Target, a GCN5-related N-acetyltransferase from Sebaldella (possibly one domain of it): MISYRKAGKSDIDELVRIRSIFLEEYDRENHLNNKENVDKEVEKYLQKFMDTEIFTGFVAEKDDKIVGTSAIAFYDILPAALYMNGKLGYISNVFVFPEYRKQGIAKKLFELAVNEGLDRNCSKLTLHASKDGEPVYKKFGFVKTATEMEYVNEKFYNTKK
Starting binder, an 83-residue minibinder: GPMTRAELDEAFYQTQQRINRALGDPRKFFAVLFGIDDAVDVSDEDPELSRRKIDRIIREQPKGAAFAADVRYLARLDRELNA

This is the structural model for those sequences.
């Protein structure tokens, strides 16, 4: 039987491990070139923000082992019509180990993150979708936008394989 | 002829938006979408259960015939997109 709960500080070591696996799947080259530093920064983040109003993690468990995750982080930006109260939720870390996929676990973990965002009164929820994830999130009303631009500061990461 | 992938995506999006507007409540909107996906997930193995799940969504959100049609249409589009 699969059970679901919020993540706590006792989960941090396992969540760092799972985040590393997720990032290797999501962005292999950049993650592999930076794994040690990313793992340290993930642990630092979770130690600081787990169990606060800034970050909520969810886990799916079977036989006392985490088999999947999701997360939502909360932040404020200058309001606009489509995010009137300026409160945003960023959904991330939606991952299920391959042997547990296609059993509705990721959908339930995603639902928990979405509902947490609604409970926190977020006026907009955002995420970055992998190619495989995009069709899933579109089923739940998420749309790809054409207007976001980004600058990635190369001083923070290694580009060499 | 049959719809292209782009036409299916657009129809799906527009149908979602009509459902969202009819419900007027984001919690109800997401609950309906998750429920439709649950119904579609079982549609090949148990079409009768799938139909009952869709009927329950419509009964629990009594927004009229246009809404009922949109829920059924979204489920059909979802199945085609999964095919």
């Amino acid at each position: 039987m699969i059970s679901y709960r919020k993540a706590g500080k006792s989960d941090i070591d396992e969540l760092v491990r799972i985040r590393s696996i997720f990032l290797e799947e999501y962005d292999r080259e950049n993650h592999l070139n930076n794994k040690e530093n990313v793992d340290k920064e993930v642990e630092k983040y979770l130690q600081k923000f787990m169990d606060t109003e800034i970050f909520t993690g969810f886990v799916a468990e079977k036989d006392d082992k985490i088999v999947g995750t999701s997360a939502i982080a909360f932040y404020d930006i200058l309001p606009a019509a489509l995010y009137m109260n300026g409160k945003l939720g960023y959904i991330s870390n939606v991952f299920v180990f391959p042997e547990y996929r296609k059993q509705g676990i990721a959908k339930k973990l995603f639902e928990l993150a979405v509902n947490e965002g609604l409970d926190r009164n977020c006026s907009k929820l955002t995420l970055h979708a992998s190619k495989d994830g995009e069709p899933v999130y579109k089923k739940f009303g998420f749309v790809k936008t054409a207007t976001e631009m980004e600058y990635v500061n190369e001083k923070f990461y290694n580009t060499k394989k | 002829g049959p719809m292209t992938r782009a036409e299916l995506d657009e129809a799906f999006y527009q149908t979602q938006q009509r459902i969202n507007r009819a419900l007027g409540d984001p919690r109800k909107f997401f609950a309906v979408l998750f429920g439709i996906d649950d119904a579609v997930d079982v549609s090949d193995e148990d079409p009768e259960l799938s139909r009952r799940k869709i009927d329950r969504i419509i009964r629990e959100q009594p927004k009229g015939a246009a809404f009922a049609a949109d829920v059924r249409y979204l489920a059909r589009l979802d199945r085609e997109l999964n095919a």

Proteins of this family transfer an acetyl group from acetyl-CoA to an amine. The structures and the outcomes below are all computed from predicted interfaces; no binding has been measured.

The site on the target combines a greasy patch with charge. Phe110, Val114, Leu118 and Phe140 offer apolar surface, Lys107, Lys138 and Lys139 are positive, Glu111 and Asp119 are negative, and Gly141 and Val143 lie in a loop. In the starting model, the binder's helix 2 covers the greasy patch with Phe30, Leu33 and Phe34, while its Asp37, Asp38 and Asp41 pair with target lysines and its Arg27 pairs with Asp119. Helix 1 adds Asp9, Phe12, Tyr13 and Gln16, and helix 4 adds Asp78 and Asn82. Each round changes the parent sequence, meaning the best design so far.

Q: Arg27Met + Phe34Tyr changes two helix 2 residues. How does the pair compare with the parent sequence?

A: It underperforms in silico by a wide margin, and the parent sequence stays. Arg27 packed on Leu118 and formed a salt bridge with Asp119; Phe34 packed on Phe110, Glu111 and Phe140. The variant has no reliably placed complex, so its new contacts can't be read. Met cannot pair with Asp119, and Tyr brings a polar hydroxyl to a greasy pocket; either may contribute.

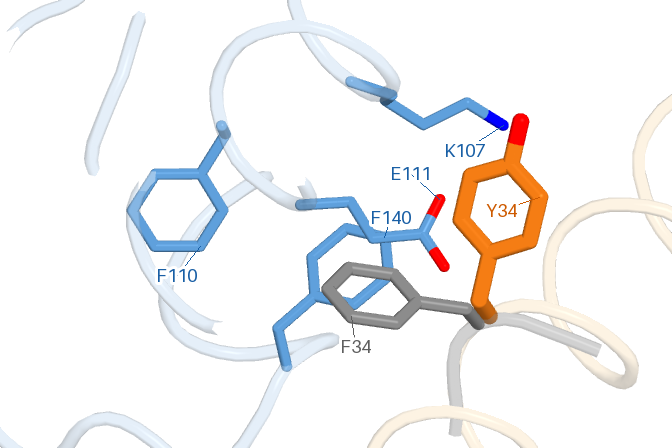
Close-up of Phe34Tyr with the old side chain in gray, the new one in orange, and target residues Lys107, Phe110, Glu111 and Phe140 in blue. Here and below, any dashes link polar atoms that lie close in one sampled model; the text follows the consensus of the predictions, so the two can differ.

Q: On helix 1, what does Phe12Met + Gln16Asn do?

A: It performs about on par with the parent sequence in silico, so nothing is carried forward. Met12 still packs on Lys139, as Phe12 did. Gln16 hydrogen-bonded to the backbone of Lys138 and Lys139, whereas the shorter Asn16 makes only marginal contact there. Arg27 gains packing on Asn115, which may help offset that loss.

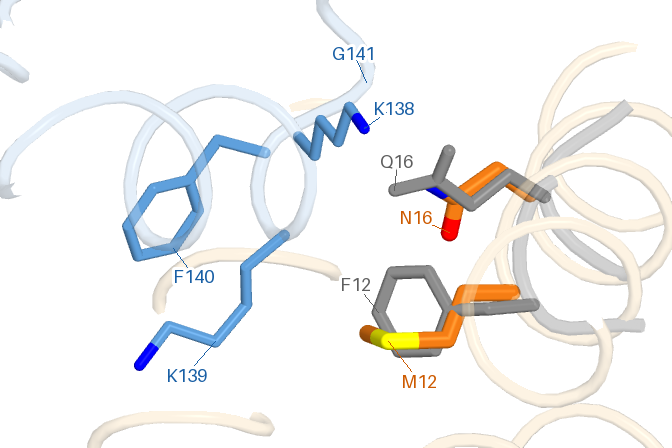
Close-up of Gln16Asn and Phe12Met near target residues Lys138, Lys139, Phe140 and Gly141.

Q: Phe12Pro + Phe34Tyr alters helix 1 and helix 2 together. Better or worse?

A: Far worse: it strongly underperforms the parent sequence in silico, which is kept. The packing of Phe12 on Lys139 and of Phe34 on Phe110, Glu111 and Phe140 can no longer be traced, because the predicted complex is not trustworthy. Proline commonly disrupts helices, a likely problem at position 12, though the Tyr34 change came with it.

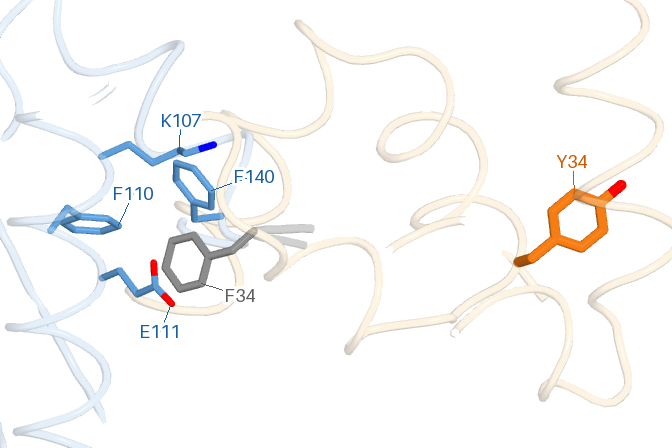
Close-up of Phe34Tyr, laid onto the earlier design's pose, with target residues Lys107, Phe110, Glu111 and Phe140.

Q: Suppose Phe12Pro is instead joined by a helix 2 change, as Phe12Pro + Leu33Lys. What happens?

A: This too underperforms by a wide margin in silico, and the parent sequence stands. Leu33 packed on the target's Phe140; the variant yields no dependable pose to show what Lys33 does. Besides the proline, a positive charge facing an aromatic, lysine-rich surface is probably unfavorable. The two effects cannot be separated.

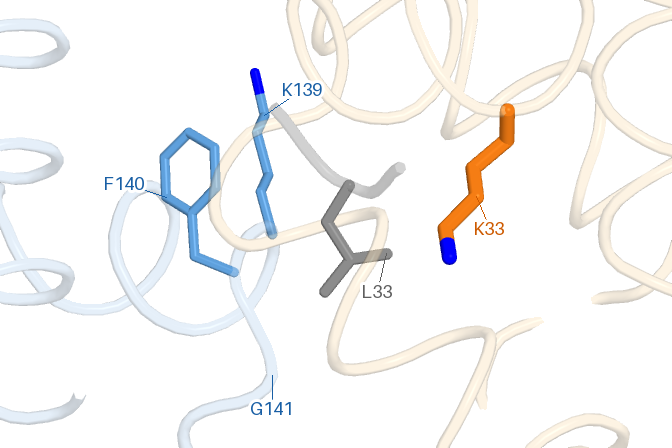
Close-up of Leu33Lys, laid onto the earlier design's pose, with target residues Lys139, Phe140 and Gly141.

Q: Two helix 2 phenylalanines change in Phe29Tyr + Phe34Met. Does the pair hold up?

A: No, it underperforms the parent sequence in silico, and neither mutation is kept. Phe29 packed on Gly141, but Tyr29 hardly reaches it. Met34 packs on Lys107, Glu111 and Phe140 but no longer on Phe110, and Arg27 loses Leu118. Met keeps the greasy character but not the aromatic ring, which may matter beside two target phenylalanines.

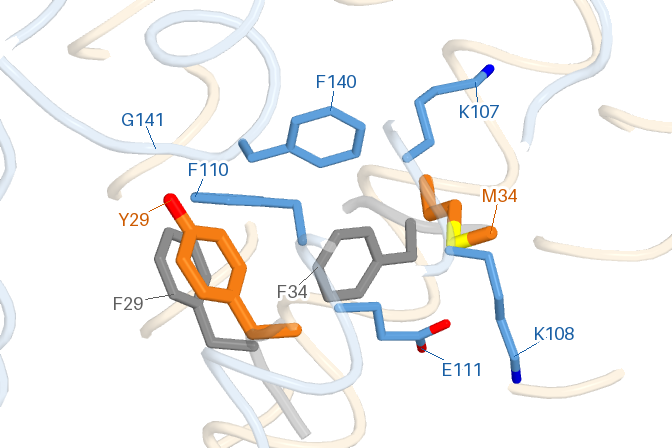
Close-up of Phe34Met and Phe29Tyr near target residues Lys107, Lys108, Phe110, Glu111, Phe140 and Gly141.

Q: How does Tyr13Val + Phe34Arg, one mutation on helix 1 and one on helix 2, fare?

A: It underperforms in silico, leaving the parent sequence in place. Val13 still packs on Val143. Arg34 gains a salt bridge with Glu111 and keeps Phe140, but gives up Phe110. Phe30 gains Phe140, while Arg27 loses Leu118 and Asp37 loses its packing on Phe140. The new salt bridge apparently does not repay the lost greasy contact.

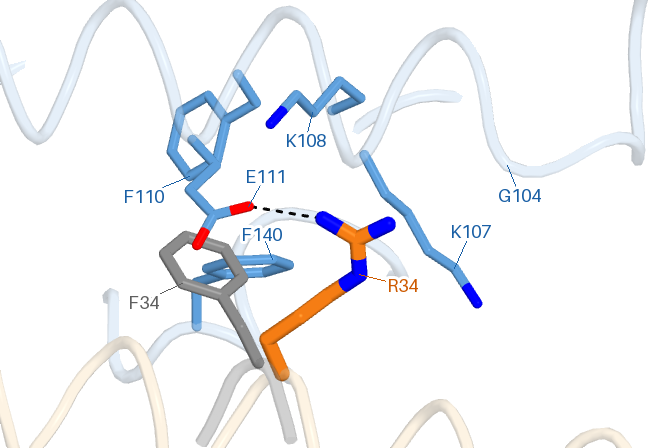
Close-up of Phe34Arg near target residues Gly104, Lys107, Lys108, Phe110, Glu111 and Phe140.

Q: Leu33Ile + Asp38Thr makes two modest changes on helix 2. Are they tolerated?

A: Not fully: the pair underperforms the parent sequence in silico and is dropped. Ile33 packs on Phe140 just as Leu33 did. Asp38, however, had a salt bridge with Lys107, and Thr38 has only a hydrogen bond to it. Losing the negative charge is the clearer difference, though the Ile shape could also play a part.

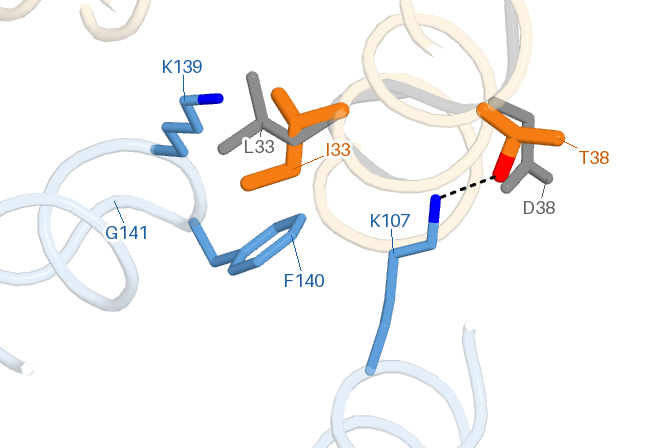
Close-up of Leu33Ile and Asp38Thr near target residues Lys107, Lys139, Phe140 and Gly141.

Q: What follows from Phe29Met + Leu33Arg, again on helix 2?

A: A steep drop: the variant underperforms by a wide margin in silico, and the parent sequence remains. Phe29 had packed on Gly141 and Leu33 on Phe140. No confident arrangement replaces those contacts. Arg33 would place positive charge in an apolar spot near Lys139, a plausible cause, but Met29 is not cleared.

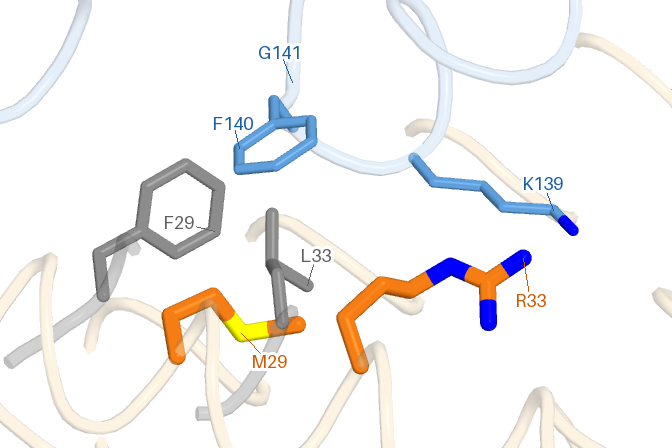
Close-up of Leu33Arg and Phe29Met near target residues Lys139, Phe140 and Gly141.

Q: Asp9Trp + Asn82Asp touches helix 1 and helix 4. What is the result?

A: It outperforms the parent sequence in silico, and both mutations carry forward. Asp9 had a salt bridge with Lys138; Trp9 instead packs on Pro135, Lys138 and Lys139. Asn82 hydrogen-bonded to Lys139, and Asp82 forms a salt bridge with it. Broad aromatic contact and a better-matched charge both suit this lysine-rich edge, though their shares are unknown.

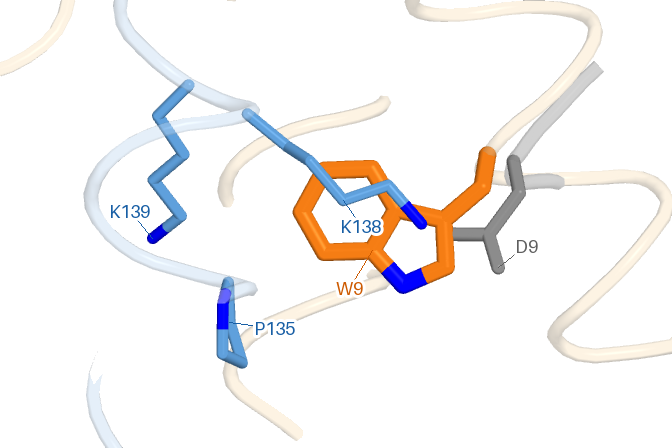
Close-up of Asp9Trp near target residues Pro135, Lys138 and Lys139.

Q: With Trp9 and Asp82 now in the parent sequence, what does Phe12Ile + Phe34Glu do?

A: It underperforms by a wide margin in silico, so the parent sequence is unchanged. Phe12 packed on Lys139, and Phe34 on Lys107, Phe110, Glu111 and Phe140. The variant's complex is too uncertain to give contacts. Glu34 would set a negative charge among phenylalanines and close to Glu111, the likelier fault of the two.

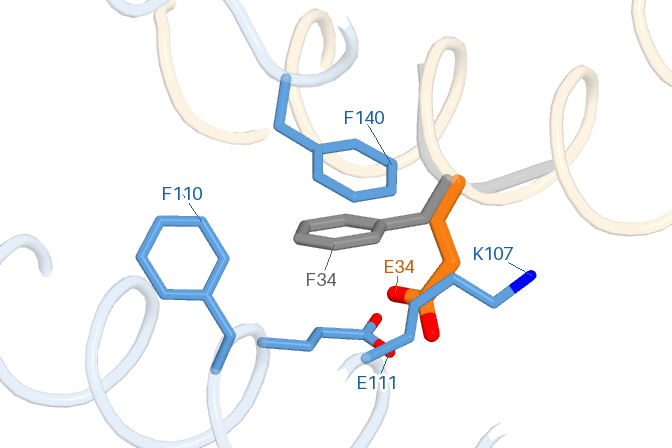
Close-up of Phe34Glu, laid onto the earlier design's pose, with target residues Lys107, Phe110, Glu111 and Phe140.

Q: Can the new Trp9 be swapped for a smaller aromatic, in Trp9Tyr + Phe34Arg?

A: Not in this pairing, which underperforms by a wide margin in silico and is rejected. Trp9 packed on Pro135, Lys138 and Lys139, and Phe34 sat in its greasy pocket; neither replacement has a confident position. Arg34 again puts charge where apolar contact was. Whether Tyr9 also hurts, through its smaller surface, remains open.

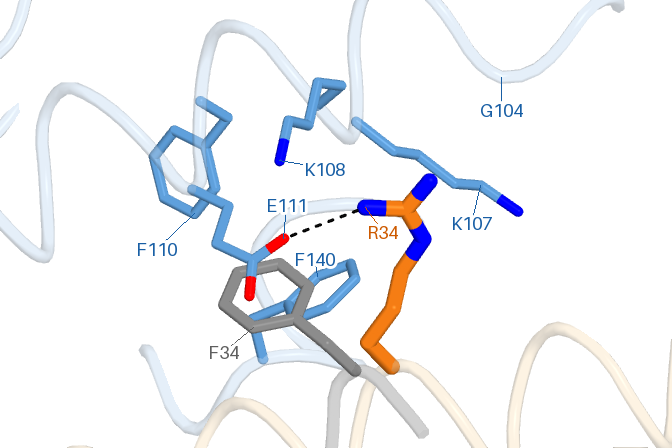
Close-up of Phe34Arg near target residues Gly104, Lys107, Lys108, Phe110, Glu111 and Phe140.

Q: Helix 1 changes twice in Tyr13Lys + Gln16Tyr. Is that an improvement?

A: No, it underperforms in silico, and the parent sequence is retained. Tyr13 packed on Val143, which Lys13 scarcely meets. Gln16 hydrogen-bonded to the backbone of Lys138 and Lys139; Tyr16 moves to Gly141, packing there and hydrogen-bonding to its backbone. A charged Lys13 is a poor partner for apolar Val143, which may explain part of the loss.

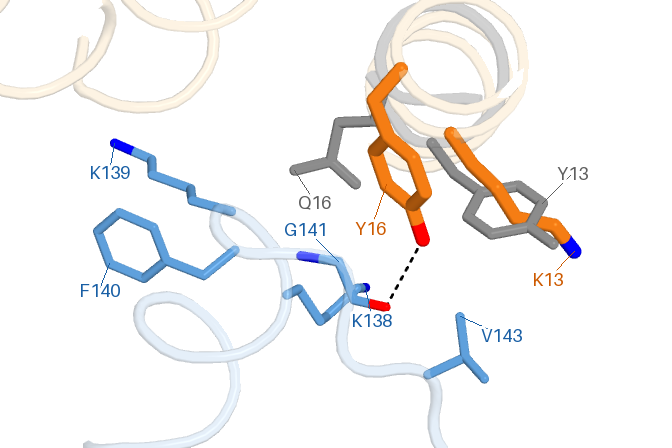
Close-up of Gln16Tyr and Tyr13Lys near target residues Lys138, Lys139, Phe140, Gly141 and Val143.

Q: And Phe34His + Asp38Asn on helix 2?

A: The pair underperforms the parent sequence in silico and goes no further. His34 keeps Glu111 and Phe140 but loses Lys107 and Phe110. Asn38 has no steady contact in place of Asp38's salt bridge with Lys107. Phe29 gains packing on Gly141. The lost charge and the more polar ring are both reasonable suspects.

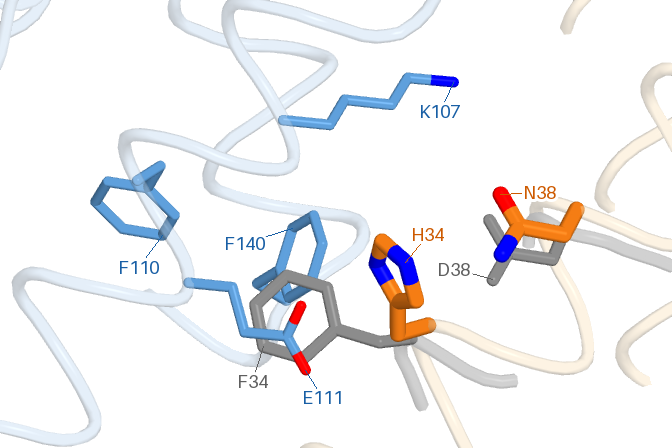
Close-up of Phe34His and Asp38Asn near target residues Lys107, Phe110, Glu111 and Phe140.

Q: Phe12Leu + Leu81Trp pairs helix 1 with helix 4. How does it rank?

A: It outperforms in silico, so Leu12 and Trp81 join the parent sequence. Leu12 only grazes Lys138 and Lys139, less than Phe12 did. Leu81 had no steady contact, but Trp81 packs on Pro135, Lys138 and Lys139 and hydrogen-bonds to the backbone of Pro135. Trp9 trades Pro135 and Lys139 for Val143 and keeps Lys138; Pro26 gains Leu118, Arg27 gains a hydrogen bond to Asn115, and Asp78 loses packing on Lys139. The added aromatic surface of Trp81 is the likeliest source of the gain.

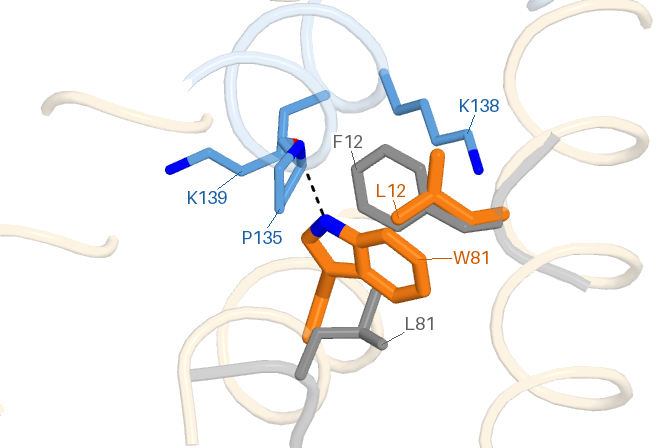
Close-up of Leu81Trp and Phe12Leu near target residues Pro135, Lys138 and Lys139.

Q: What does Leu33Phe + Asp41Pro do to helix 2?

A: It underperforms by a wide margin in silico, and the parent sequence holds. Leu33 packed on Phe140, and Asp41 had a salt bridge with Lys107; no confident pose shows what succeeds them. Pro41 removes a negative charge and may disturb the helix, so the result says little about Phe33 alone.

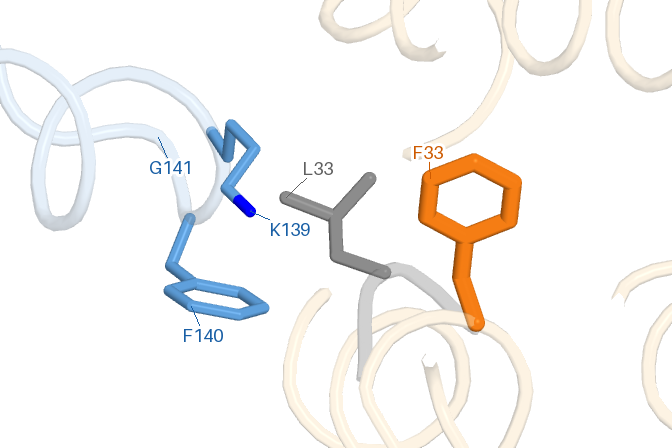
Close-up of Leu33Phe, laid onto the earlier design's pose, with target residues Lys139, Phe140 and Gly141.

Q: Trp9Glu + Gln16Met returns an acid to position 9 and removes an amide at 16. With what effect?

A: A severe one: it underperforms by a wide margin in silico and is discarded. Trp9 packed on Lys138 and Val143, and Gln16 hydrogen-bonded to the backbone of Lys138 and Lys139. The variant has no trustworthy complex. Glu9 lacks aromatic surface and Met16 cannot form the amide's hydrogen bonds, so either could be responsible.

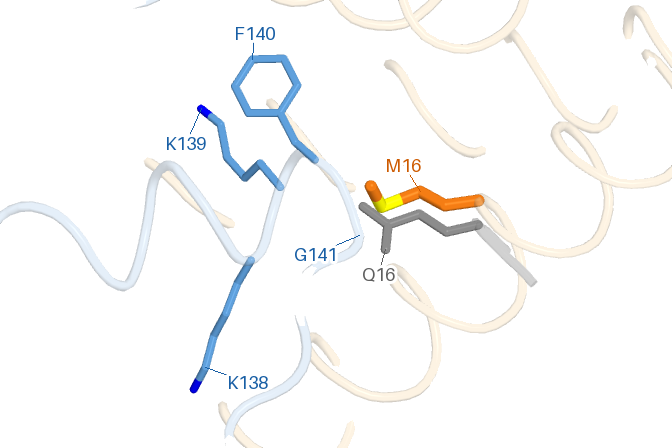
Close-up of Gln16Met near target residues Lys138, Lys139, Phe140 and Gly141.

Q: Ser43Ala + Asp78Tyr alters helix 2 and helix 4. Gain or loss?

A: A gain: it outperforms the parent sequence in silico, and both mutations are adopted. Position 43 has no steady target contact before or after. Asp78 barely met Lys139, whereas Tyr78 packs on it and hydrogen-bonds to its backbone. Tyr78 is thus the likelier contributor, although Ala43 was not tested separately.

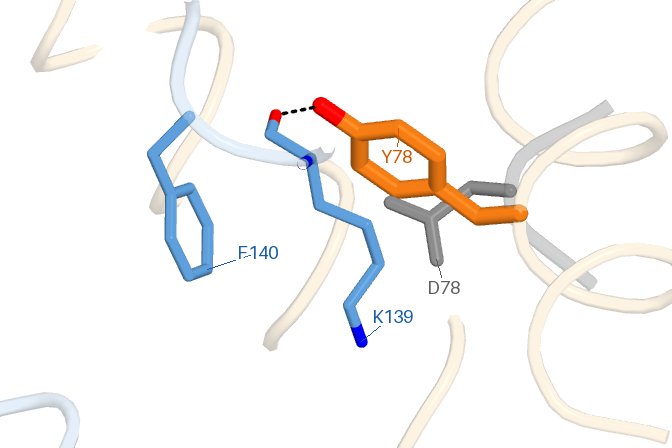
Close-up of Asp78Tyr near target residues Lys139 and Phe140.

Q: Finally, what of Phe29Leu + Phe34Glu on helix 2?

A: It underperforms by a wide margin in silico, and the parent sequence stays. Phe29 packed on Gly141, and Phe34 on Lys107, Phe110, Glu111 and Phe140; the variant gives no reliable view of either site. As before, acidic Glu34 fits poorly with phenylalanines and Glu111, while the effect of Leu29 is unresolved.

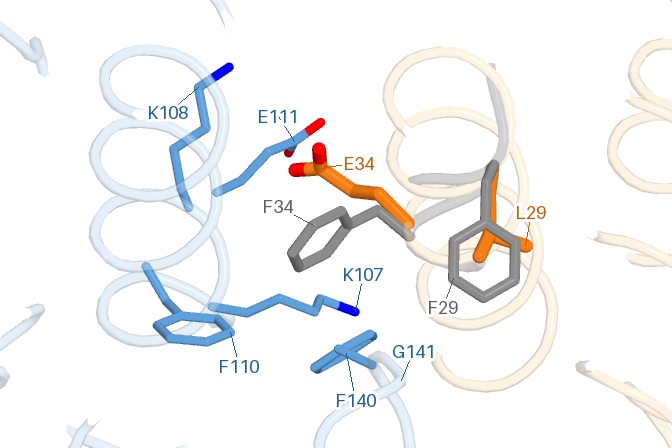
Close-up of Phe34Glu and Phe29Leu, laid onto the earlier design's pose, with target residues Lys107, Lys108, Phe110, Glu111, Phe140 and Gly141.

The best design is therefore the parent sequence after Ser43Ala + Asp78Tyr. It carries Asp9Trp, Phe12Leu, Ser43Ala, Asp78Tyr, Leu81Trp and Asn82Asp, and far outperforms the starting design in silico.

Final binder: GPMTRAELWEALYQTQQRINRALGDPRKFFAVLFGIDDAVDVADEDPELSRRKIDRIIREQPKGAAFAADVRYLARLYREWDA

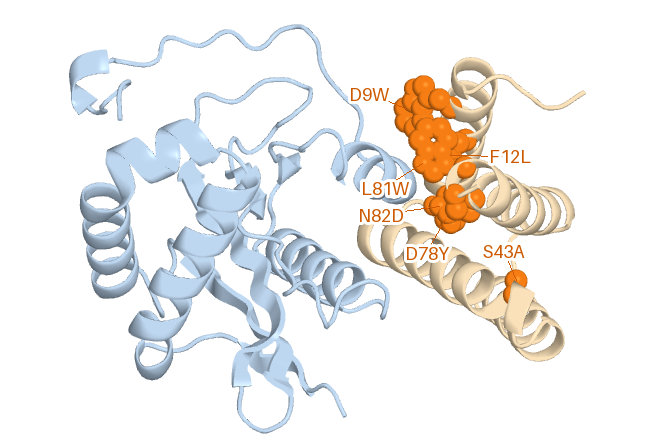
The whole final complex, with the target in pale blue, the binder in pale orange, and the side chains that differ from the start as orange spheres.

Q: What does this target want from a binder?

A: The predictions favor a greasy core on helix 2 framed by charge. Position 34 is best left as Phe, against Phe110 and Phe140: Tyr, Met, Arg, Glu and His all came in losing pairs, though never alone. Leu33 likewise faces Phe140, and Lys, Arg, Ile and Phe all lost there in company. Phe29 and Phe30 complete this surface.

Around it, acids should meet the lysines. Asp38 and Asp41 pair with Lys107, Asp37 with Lys107 and Lys139, and Asp82 with Lys139, while Arg27 answers Asp119. Replacements tried at 27, 38 and 41 all sat in losing pairs.

Along the edge formed by Pro135, Lys138 and Lys139, broad aromatics are favored: Trp9, Trp81 and Tyr78 all arrived in winning pairs. Tyr13 serves Val143, and Gln16 holds the backbone of Lys138 and Lys139, though Asn16 was tolerated. Position 12 is more forgiving, accepting Met or Leu.

What to avoid is charge in the greasy core, loss of the acids facing Lys107, and proline within the contacting helices. Because mutations came in pairs, these remain computed tendencies, to be tested singly and then at the bench.